Target, ferrous iron transport protein A (FeoA): MLRQDSLSFRGNKPSQAMTLGEARPGFSGTILAVDAAGVEGSLPADELERRLLEMGLMEGATVEVRHQGLIKRDPIAVRINGQASFALRRREAAAIFVISNI

Starting antibody Fv: VH: QVQLVQSGAEVKKPGASVKVSCKASGYNFTFYWMHWVRQAPGQGLEWIGYIDPNSGVAYYNQKFKNRVTMTRDTSTSTAYMELSRLRSEDTAVYYCARNNLDPDTLSYTMDIWGQGTTLTVSS VL: DIQMTQSPSSLSASVGDRVTITCKASQSVRRVGNDRLNWYQQKPGKAPKLLIYAANKLQSGVPSRFSGSGSGTDFTLTISPVQAEDFATYYCQQQDFKTATFGAGTKLELK

Folding the sequences together gives this model.
């Protein structure tokens, strides 16, 4: 009998990087990187990265997803380093790689 | 019981392409990035790049960017590296290695390695 | 990108010796309070094996005679006392989110 890998293992599993664009309200984590190379949008990748970094969304910053909008769960309200929240579209947040604190 | 098993040795002529496979077992394949690293005879380790099996996005050493393609098949838990326009200096052992991200130090490691695939490029 | 310079390229030692291998990065590898510097051991015909991560943290299953030290740009792997099974090539390695770089290696040979 082999165990199925379909079971969800969150607590004792090795940490997995994800994007902030995948996160739900209640998420708390630390930023690993900002990389917009695979993100579609009207802004060039380097410009999106620059704007996110100027907001304080940089490696080592803590982030919390506080709320999300009603329409397609977008935008998200993100609290950075325990400070005031900012609105981000999930497409923009897909450039932000995070690891869960939990 | 975590292991990475690579495809067998390859012999190619200059100008050809090679596709090496790396099958993961004993862990959730999409949870860990996969590196490719090569080692020419008598030489050191050279990082080629890595792929995130969840998204399919890869990051390449610039030296190889125009000749390497990394892909994966999540249904078979298998990563692939294809190297094109082969030259004699591409003769090497090619390793896959699982990336681990340590949550306490935010450090990246290559904690599990495949057995290596020998590629020989000769006329 | 960050270059990693190891020295010496090779050295000879006897069982029981204390051996020191150095690794210098062209720029700091310190990120968020930790140094992203790893050490690997490789024996002929075998895949590398992780020894040390985050400059000074011992990987599970690695004997305590291996230790790492240093910070920022200058790092040291120490083996004390050297055992017969320690004759191998040692690589330092740095990794950030997008890139990884190995040093050229240091071969430890039986004197």
């Amino acid at each position: 009998m082999l165990r199925q890998d379909s079971l969800s293992f969150r607590g004792n599993k090795p940490s997995q990087a994800m994007t902030l664009g995948e996160a739900r309200p209640g998420f708390s984590g630390t930023i690993l990187a900002v990389d917009a190379a695979g993100v579609e949008g009207s802004l060039p990748a380097d410009e999106l990265e620059r704007r996110l970094l100027e907001m304080g969304l940089m490696e080592g910053a803590t982030v919390e997803v506080r709320h999300q909008g009603l329409i397609k769960r977008d935008p998200i309200a993100v609290r950075i380093n325990g400070q005031a929240s900012f609105a981000l579209r999930r497409r923009e947040a897909a450039a932000i790689f995070v690891i869960s604190n939990i | 019981q975590v292991q990475l098993v690579q495809s067998g040795a390859e012999v190619k002529k200059p100008g050809a392409s090679v596709k090496v496979s790396c099958k993961a077992s004993g862990y959730n394949f999409t949870f860990y990035w996969m590196h490719w690293v090569r080692q020419a005879p008598g030489q050191g380790l050279e990082w080629i790049g890595y792929i995130d099996p969840n998204s399919g996005v890869a990051y390449y050493n610039q030296k190889f960017k125009n000749r390497v393609t990394m892909t994966r098949d999540t249904s078979t838990s298998t990563a692939y590296m294809e190297l094109s326009r082969l030259r004699s200096e591409d003769t090497a052992v090619y390793y896959c290695a699982r990336n681990n991200l340590d949550p306490d130090t935010l450090s990246y490691t290559m904690d599990i390695w495949g057995q290596g695939t020998t590629l020989t490029v000769s006329s | 990108d960050i270059q990693m310079t190891q020295s010496p390229s090779s050295l000879s030692a006897s069982v029981g010796d204390r051996v020191t291998i150095t690794c210098k990065a062209s720029q700091s590898v310190r990120r968020v309070g930790n140094d992203r510097l790893n050490w690997y051991q490789q024996k002929p015909g075998k895949a590398p094996k992780l020894l040390i991560y985050a400059a000074n943290k011992l990987q599970s299953g690695v004997p305590s005679r291996f230790s790492g030290s240093g910070s920022g740009t200058d790092f040291t792997l120490t083996i004390s006392p050297v055992q017969a099974e320690d004759f191998a090539t040692y690589y330092c390695q740095q990794q950030d989110f997008k890139t990884a770089t190995f040093g050229a290696g240091t071969k430890l040979e039986l004197k």

The site combined FeoA strand residues, including L32, A33, F97 and I99, with loops bearing Q16, A17 and the acidic D35 and E59. Antibody residues are marked HC (heavy chain) or LC (light chain) and numbered sequentially along each chain.

At the start, HC F31 and HC W33 lay against target Q16 and A17, respectively, while HC L101 and LC F97 covered the nonpolar strand residues. HC Y59 and LC K98 engaged target D35, and LC V32 and LC R36 met target E59. Every structure and every gain, loss or tie described here was computed, not measured.

## Candidate 1

HC Y59R + LC R36E gave a far lower predicted affinity than the start, which remained the baseline. HC Y59 had hydrogen-bonded to target D35, and LC R36 had formed a salt bridge with target E59. The variant could not be placed reliably, but a glutamate facing target E59 would plausibly turn attraction into repulsion.

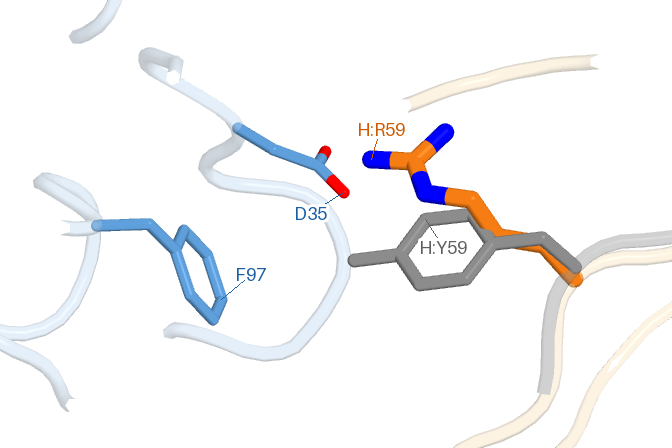
HC Y59R overlaid on the earlier pose near target D35 and F97, with the old side chain gray, the new one orange and target residues blue. In every panel, a dashed line is a polar contact in that particular model; the discussion ignores those that don't recur across predictions.

## Candidate 2

Predicted affinity was higher with HC S55R + HC V57K. Neither original CDR-H2 residue had held a steady contact. HC R55 now rested against target F97, and HC K57 grazed target A37. Longer side chains probably helped by reaching unused surface, and arginine's flat, charged tip suits an aromatic ring. The pair entered the baseline.

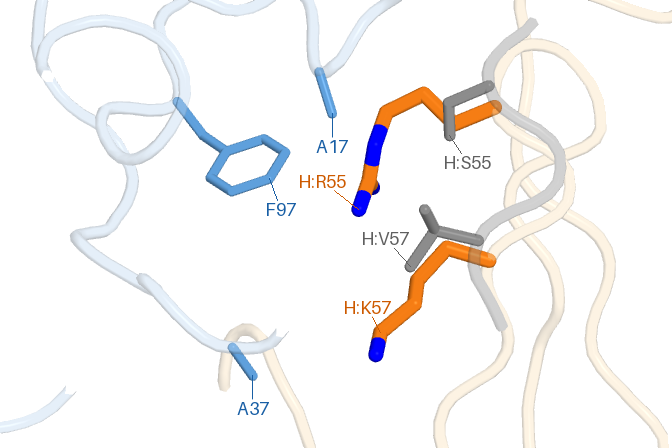
HC S55R and HC V57K with target A17, A37 and F97.

## Candidate 3

HC F31N + HC N100H left predicted affinity essentially unchanged, and the baseline stood. In that baseline, HC F31 contacted target R3, S6 and P14, while its backbone and HC N100 both hydrogen-bonded to target Q16. The new HC N31 only brushed target P14, S15 and Q16, and HC H100 grazed target R10. The contacts do not explain why these losses cost so little.

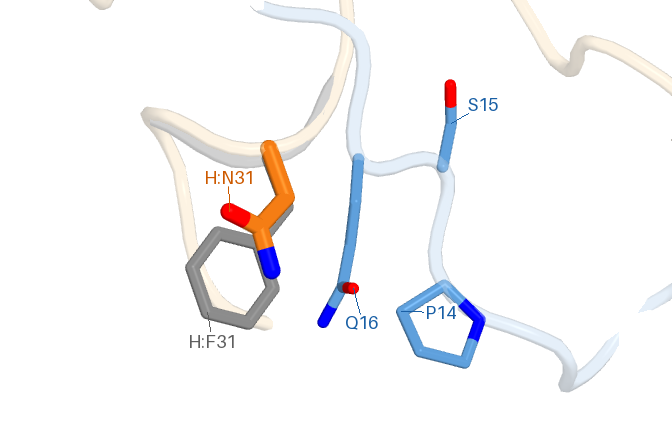
HC F31N near target P14, S15 and Q16, with the old binder overlaid on the new pose.

## Candidate 4

With HC F31Y + LC F97V, predicted affinity was much lower, and no dependable complex emerged. Tyrosine added a hydroxyl to the ring beside target R3, S6 and P14. Valine removed the LC ring that had covered target A33 and F97, possibly leaving that nonpolar patch poorly filled.

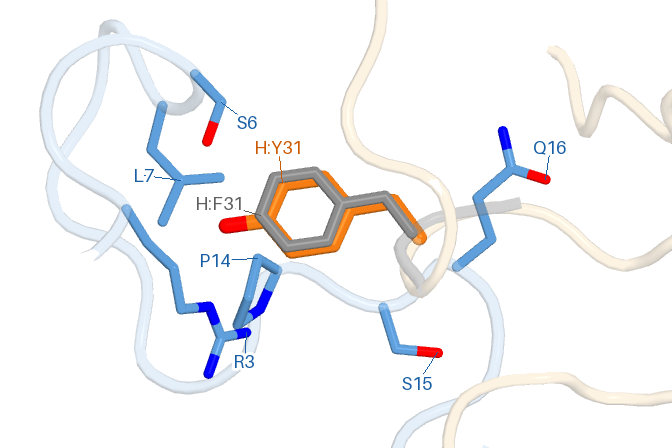
HC F31Y overlaid on the earlier pose near target R3, S6, P14 and Q16.

## Candidate 5

HC F31Y + LC F97L also sent predicted affinity far lower, with no trustworthy pose. Leucine is larger than valine but still lacks a flat face to offer target F97. A need for that ring is plausible, though the shared HC F31Y could also account for both results.

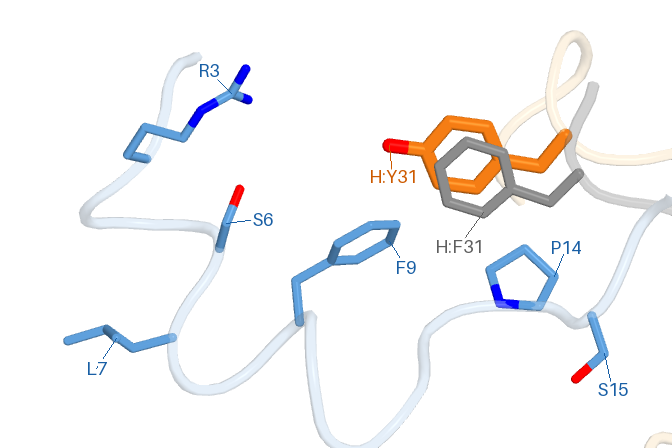
HC F31Y with target R3, S6, F9 and P14.

## Candidate 6

Predicted affinity fell sharply for HC N99Y + LC V32K, whose binding mode was uncertain. HC N99 had lightly touched target Q16, and LC V32 had sat against target E59 and G60. Lysine might seem suited to a nearby glutamate, but either longer side chain could have crowded the interface.

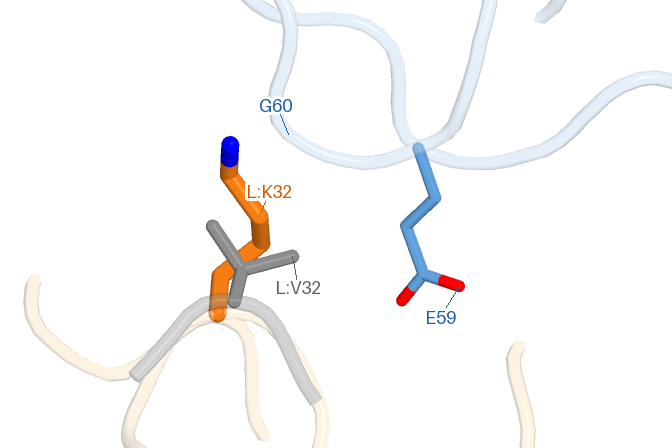
LC V32K with target E59 and G60.

## Candidate 7

HC F31L + HC Y108P came out far lower in predicted affinity and yielded no reliable pose. Leucine replaced the ring near target P14. HC Y108 had only skimmed target L32, so any harm from proline may have come from its restricted backbone reshaping CDR-H3.

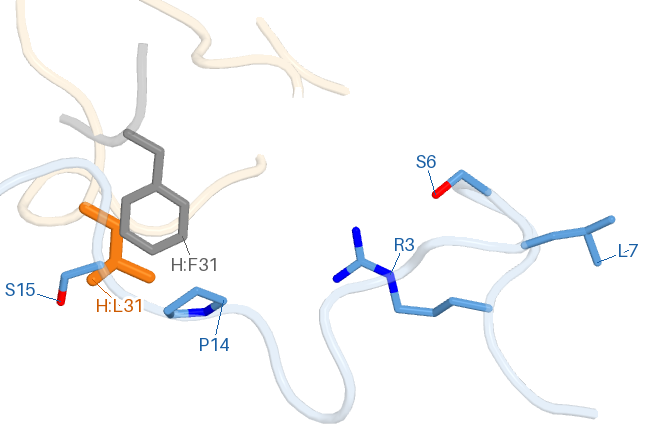
HC F31L with target R3, S6 and P14.

## Candidate 8

A large drop in predicted affinity followed HC Y59V + HC N100M. The original residues had hydrogen-bonded to target D35 and Q16, respectively, which neither nonpolar side chain could be expected to do. With paired substitutions and no credible pose, it was unclear whether both losses mattered.

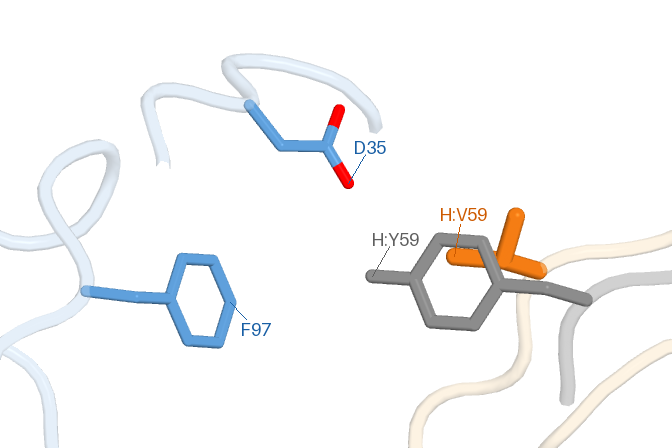
HC Y59V with target D35 and F97.

## Candidate 9

For HC F31E + HC L101E, predicted affinity was much lower and the placement unresolved. HC F31 had lain near target P14, while HC L101 had nestled against target Q16, L32 and I99. Burying a charge beside those last two nonpolar residues would be costly, making HC L101E the likelier cause.

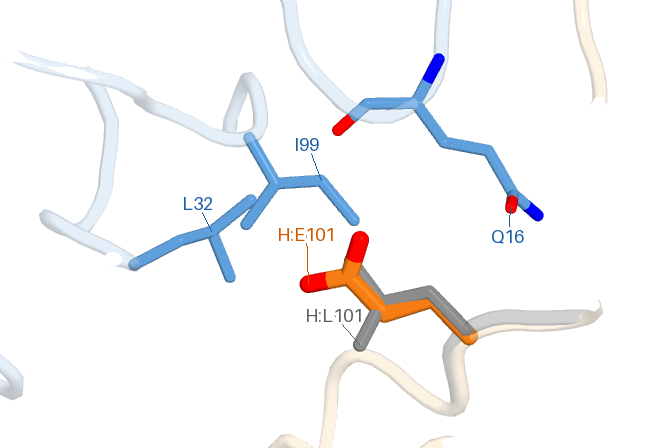
HC L101E overlaid on the earlier pose near target Q16, L32 and I99.

## Candidate 10

HC L101I + LC F97R lowered predicted affinity. HC I101 kept leucine's packing partners but lost the backbone hydrogen bond to target Q16. LC R97 still met target A33 and F97 and added a salt bridge to target D35.

However, the pose shifted. Although HC L106 reached target T30, HC R55 left target F97, and target D35 lost its hydrogen bond with HC Y59 and its packing with LC K98. The gains apparently did not repay these disruptions.

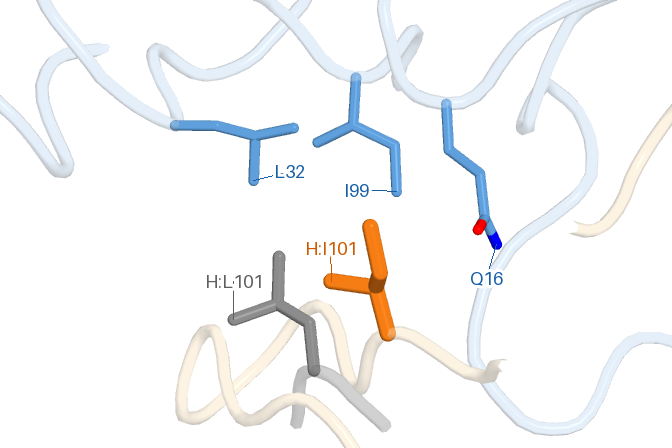
HC L101I with target Q16, L32 and I99.

## Candidate 11

Predicted affinity was far lower after HC R55M + LC R36N, and the complex could not be modelled with confidence. The HC arginine had leaned on target F97, and the LC arginine had paired with target E59. Short, neutral asparagine cannot form that salt bridge, a loss that may link this result to candidate 1.

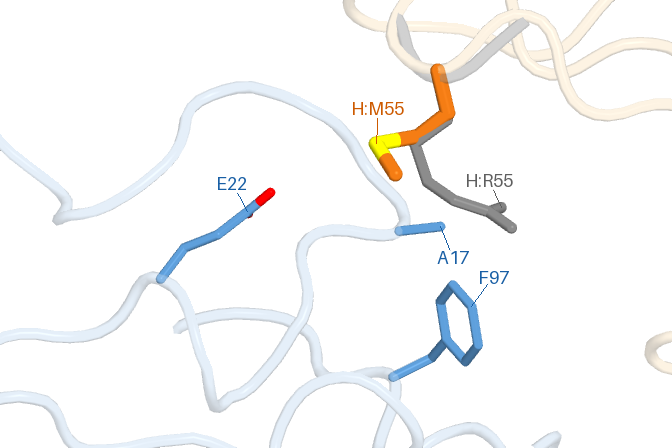
HC R55M overlaid on the earlier pose near target A17, E22 and F97.

## Candidate 12

HC N28T + HC N99Q had a lower predicted affinity than the baseline. HC position 28 made no steady contact in either form, and HC position 99 continued to graze target Q16. Yet the pose moved: HC R55 traded target F97 for a salt bridge with target E22, HC K57 paired with target D35, and HC W33 met target F97. The local contacts offer no clear explanation for the decline.

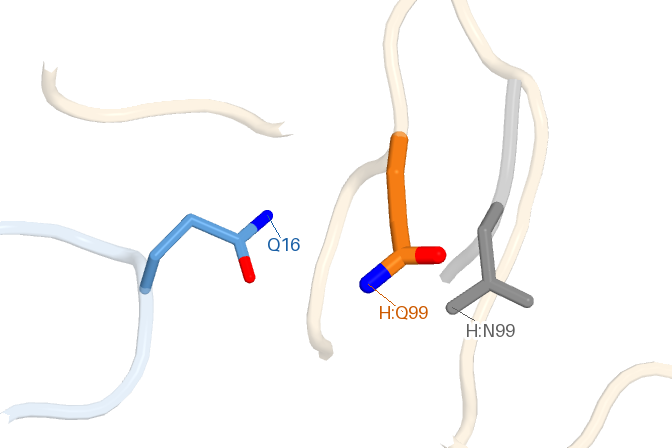
HC N99Q with target Q16.

## Candidate 13

HC L101K + HC L106V pushed predicted affinity much lower, leaving no convincing pose. HC L101 had covered target L32 and I99, and HC L106 had brushed both along with target T30. Together with candidate 9, this suggested that the patch disfavors either charge, although the shorter valine may have contributed.

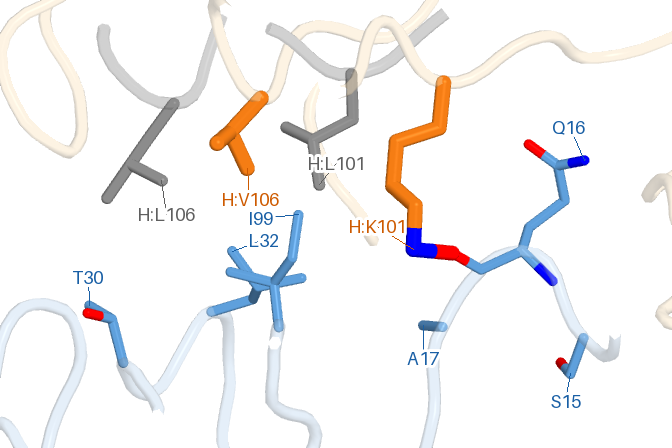
HC L101K and HC L106V with target Q16, T30, L32 and I99.

## Candidate 14

HC F31D + HC K57M raised predicted affinity. HC D31 exchanged phenylalanine's contacts for a salt bridge with target R10 and packing against target K13, a reasonable match between an acid and a basic stretch. HC M57 settled onto target A37, which lysine had only grazed.

Elsewhere, HC L101 gained contact with target A17, HC P103 reached target I99, and LC F97 replaced LC K98 in packing against target D35. Either substitution could have driven the gain, and both joined the baseline.

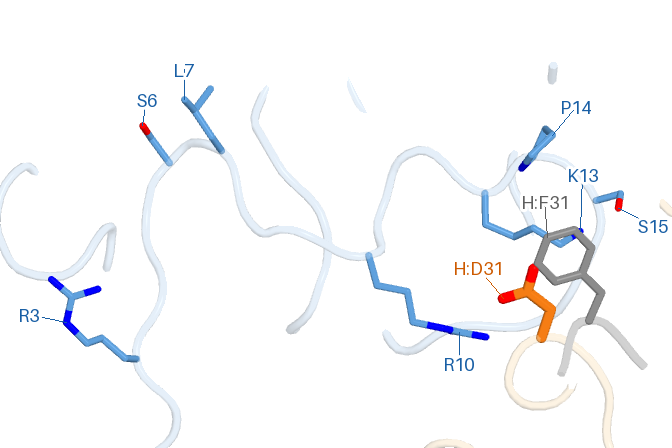
HC F31D with target R3, S6, R10, K13 and P14.

## Candidate 15

Against this new baseline, HC L101V + LC V32F was lower in predicted affinity. The smaller HC V101 kept target Q16, L32 and I99 but lost target A17, while the bulkier LC F32 kept target E59 but lost target G60. Poorer fit may have outweighed a new backbone hydrogen bond from HC D31 to target Q16 and contact between HC L106 and target T30.

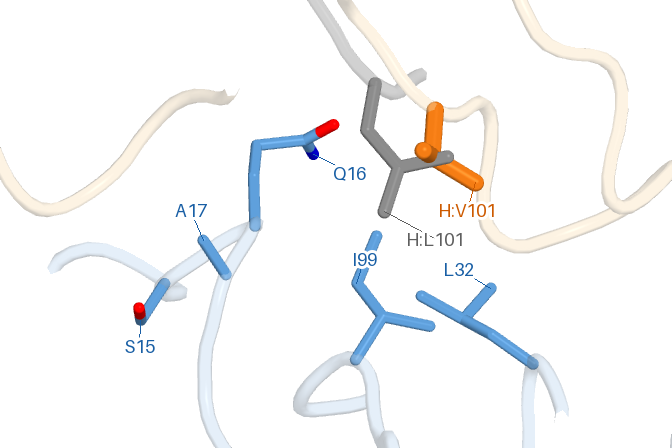
HC L101V with target Q16, A17, L32 and I99.

## Candidate 16

Predicted affinity declined with HC M57I + HC Y108F. Branched isoleucine only skimmed target A37 and G38, perhaps lacking methionine's flexible reach. HC F108 lost tyrosine's light touch on target L32, and HC P103 parted from target I99. Even these conservative substitutions appeared to loosen the packing.

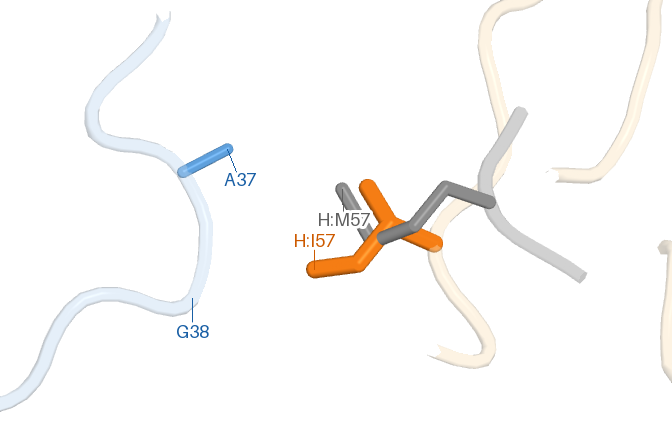
HC M57I with target A37 and G38.

## Candidate 17

HC L101I + LC R36F resulted in lower predicted affinity. HC I101 preserved leucine's contacts except target A17, while HC L106 gained target T30 and HC P103 lost target I99. LC F36 scarcely reached target E59, and the missing salt bridge was again a likely cost.

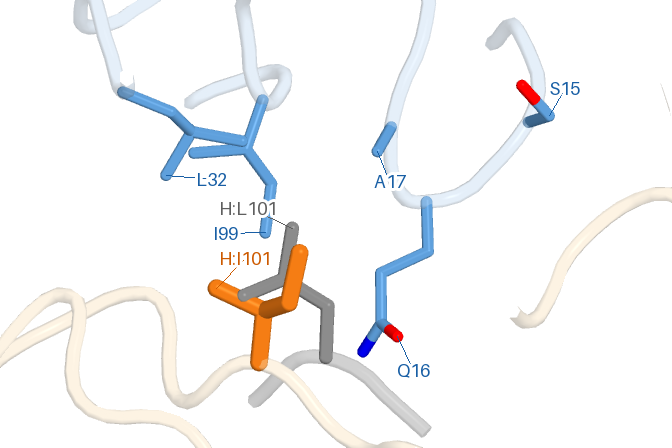
HC L101I with target Q16, A17, L32 and I99.

## Candidate 18

With HC Y59N + HC L101I, predicted affinity was higher, and both substitutions were kept. HC N59 gave up tyrosine's hydrogen bond and packing with target D35. HC I101 lost target A17 but retained the backbone hydrogen bond to target Q16 and packing with target Q16, L32 and I99.

HC P103 left target I99, whereas HC D31 gained packing and a hydrogen bond with target S15, plus a backbone hydrogen bond with target Q16. Closer engagement of that loop may explain the gain. The result also suggested that isoleucine's partner substitutions had been the liabilities in candidates 10 and 17.

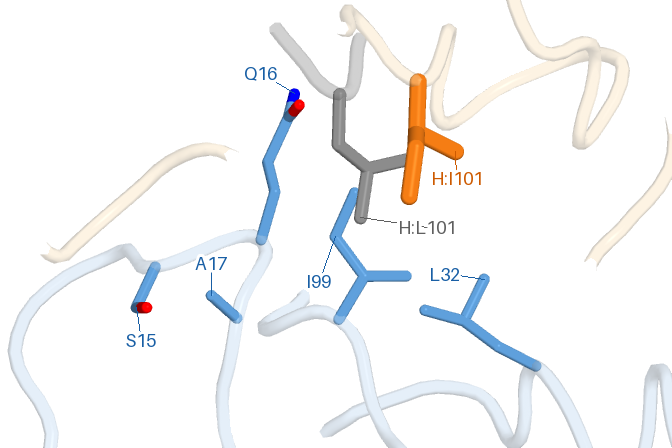
HC L101I with target S15, Q16, A17, L32 and I99.

Candidate 18 was the best design overall, with a predicted affinity far higher than the start. Relative to that start, it carried HC F31D + HC S55R + HC V57M + HC Y59N + HC L101I and an unchanged LC.

Final design: VH: QVQLVQSGAEVKKPGASVKVSCKASGYNFTDYWMHWVRQAPGQGLEWIGYIDPNRGMANYNQKFKNRVTMTRDTSTSTAYMELSRLRSEDTAVYYCARNNIDPDTLSYTMDIWGQGTTLTVSS VL: DIQMTQSPSSLSASVGDRVTITCKASQSVRRVGNDRLNWYQQKPGKAPKLLIYAANKLQSGVPSRFSGSGSGTDFTLTISPVQAEDFATYYCQQQDFKTATFGAGTKLELK

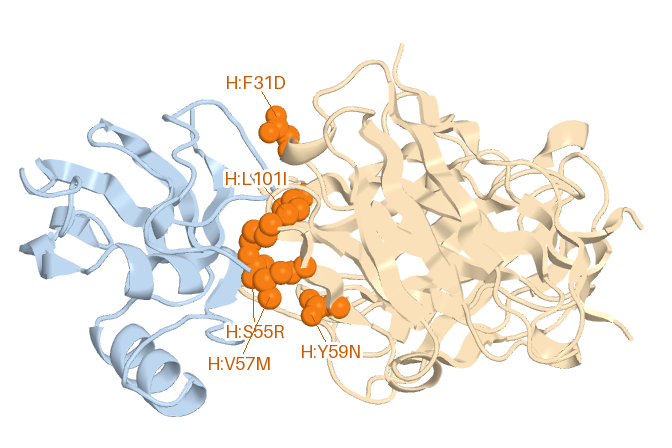
The final complex, with FeoA pale blue, the Fv pale orange and side chains that differ from the start as orange spheres.

Because substitutions came in pairs, preferences at single positions remain inferences. Over the FeoA strands, the predictions favored nonpolar cover: isoleucine or leucine at HC 101 against target L32 and I99, and phenylalanine at LC 97 against target A33 and F97. Long side chains appeared useful in CDR-H2, with HC R55 reaching target F97 and HC M57 near target A37.

Around that patch, they favored matched polar partners. In the final model, HC D31 engaged target R10 and S15, HC N54 hydrogen-bonded to target R10 and E22, and HC N100 and the HC I101 backbone held target Q16. LC R36 and LC K98 supplied positive charges for target E59 and D35, respectively, whereas HC 59 needed no direct contact.

The predictions argued against charge at HC 101, loss of the LC F97 ring or the LC R36 salt bridge, larger residues at HC 99 or LC 32, and proline at HC 108.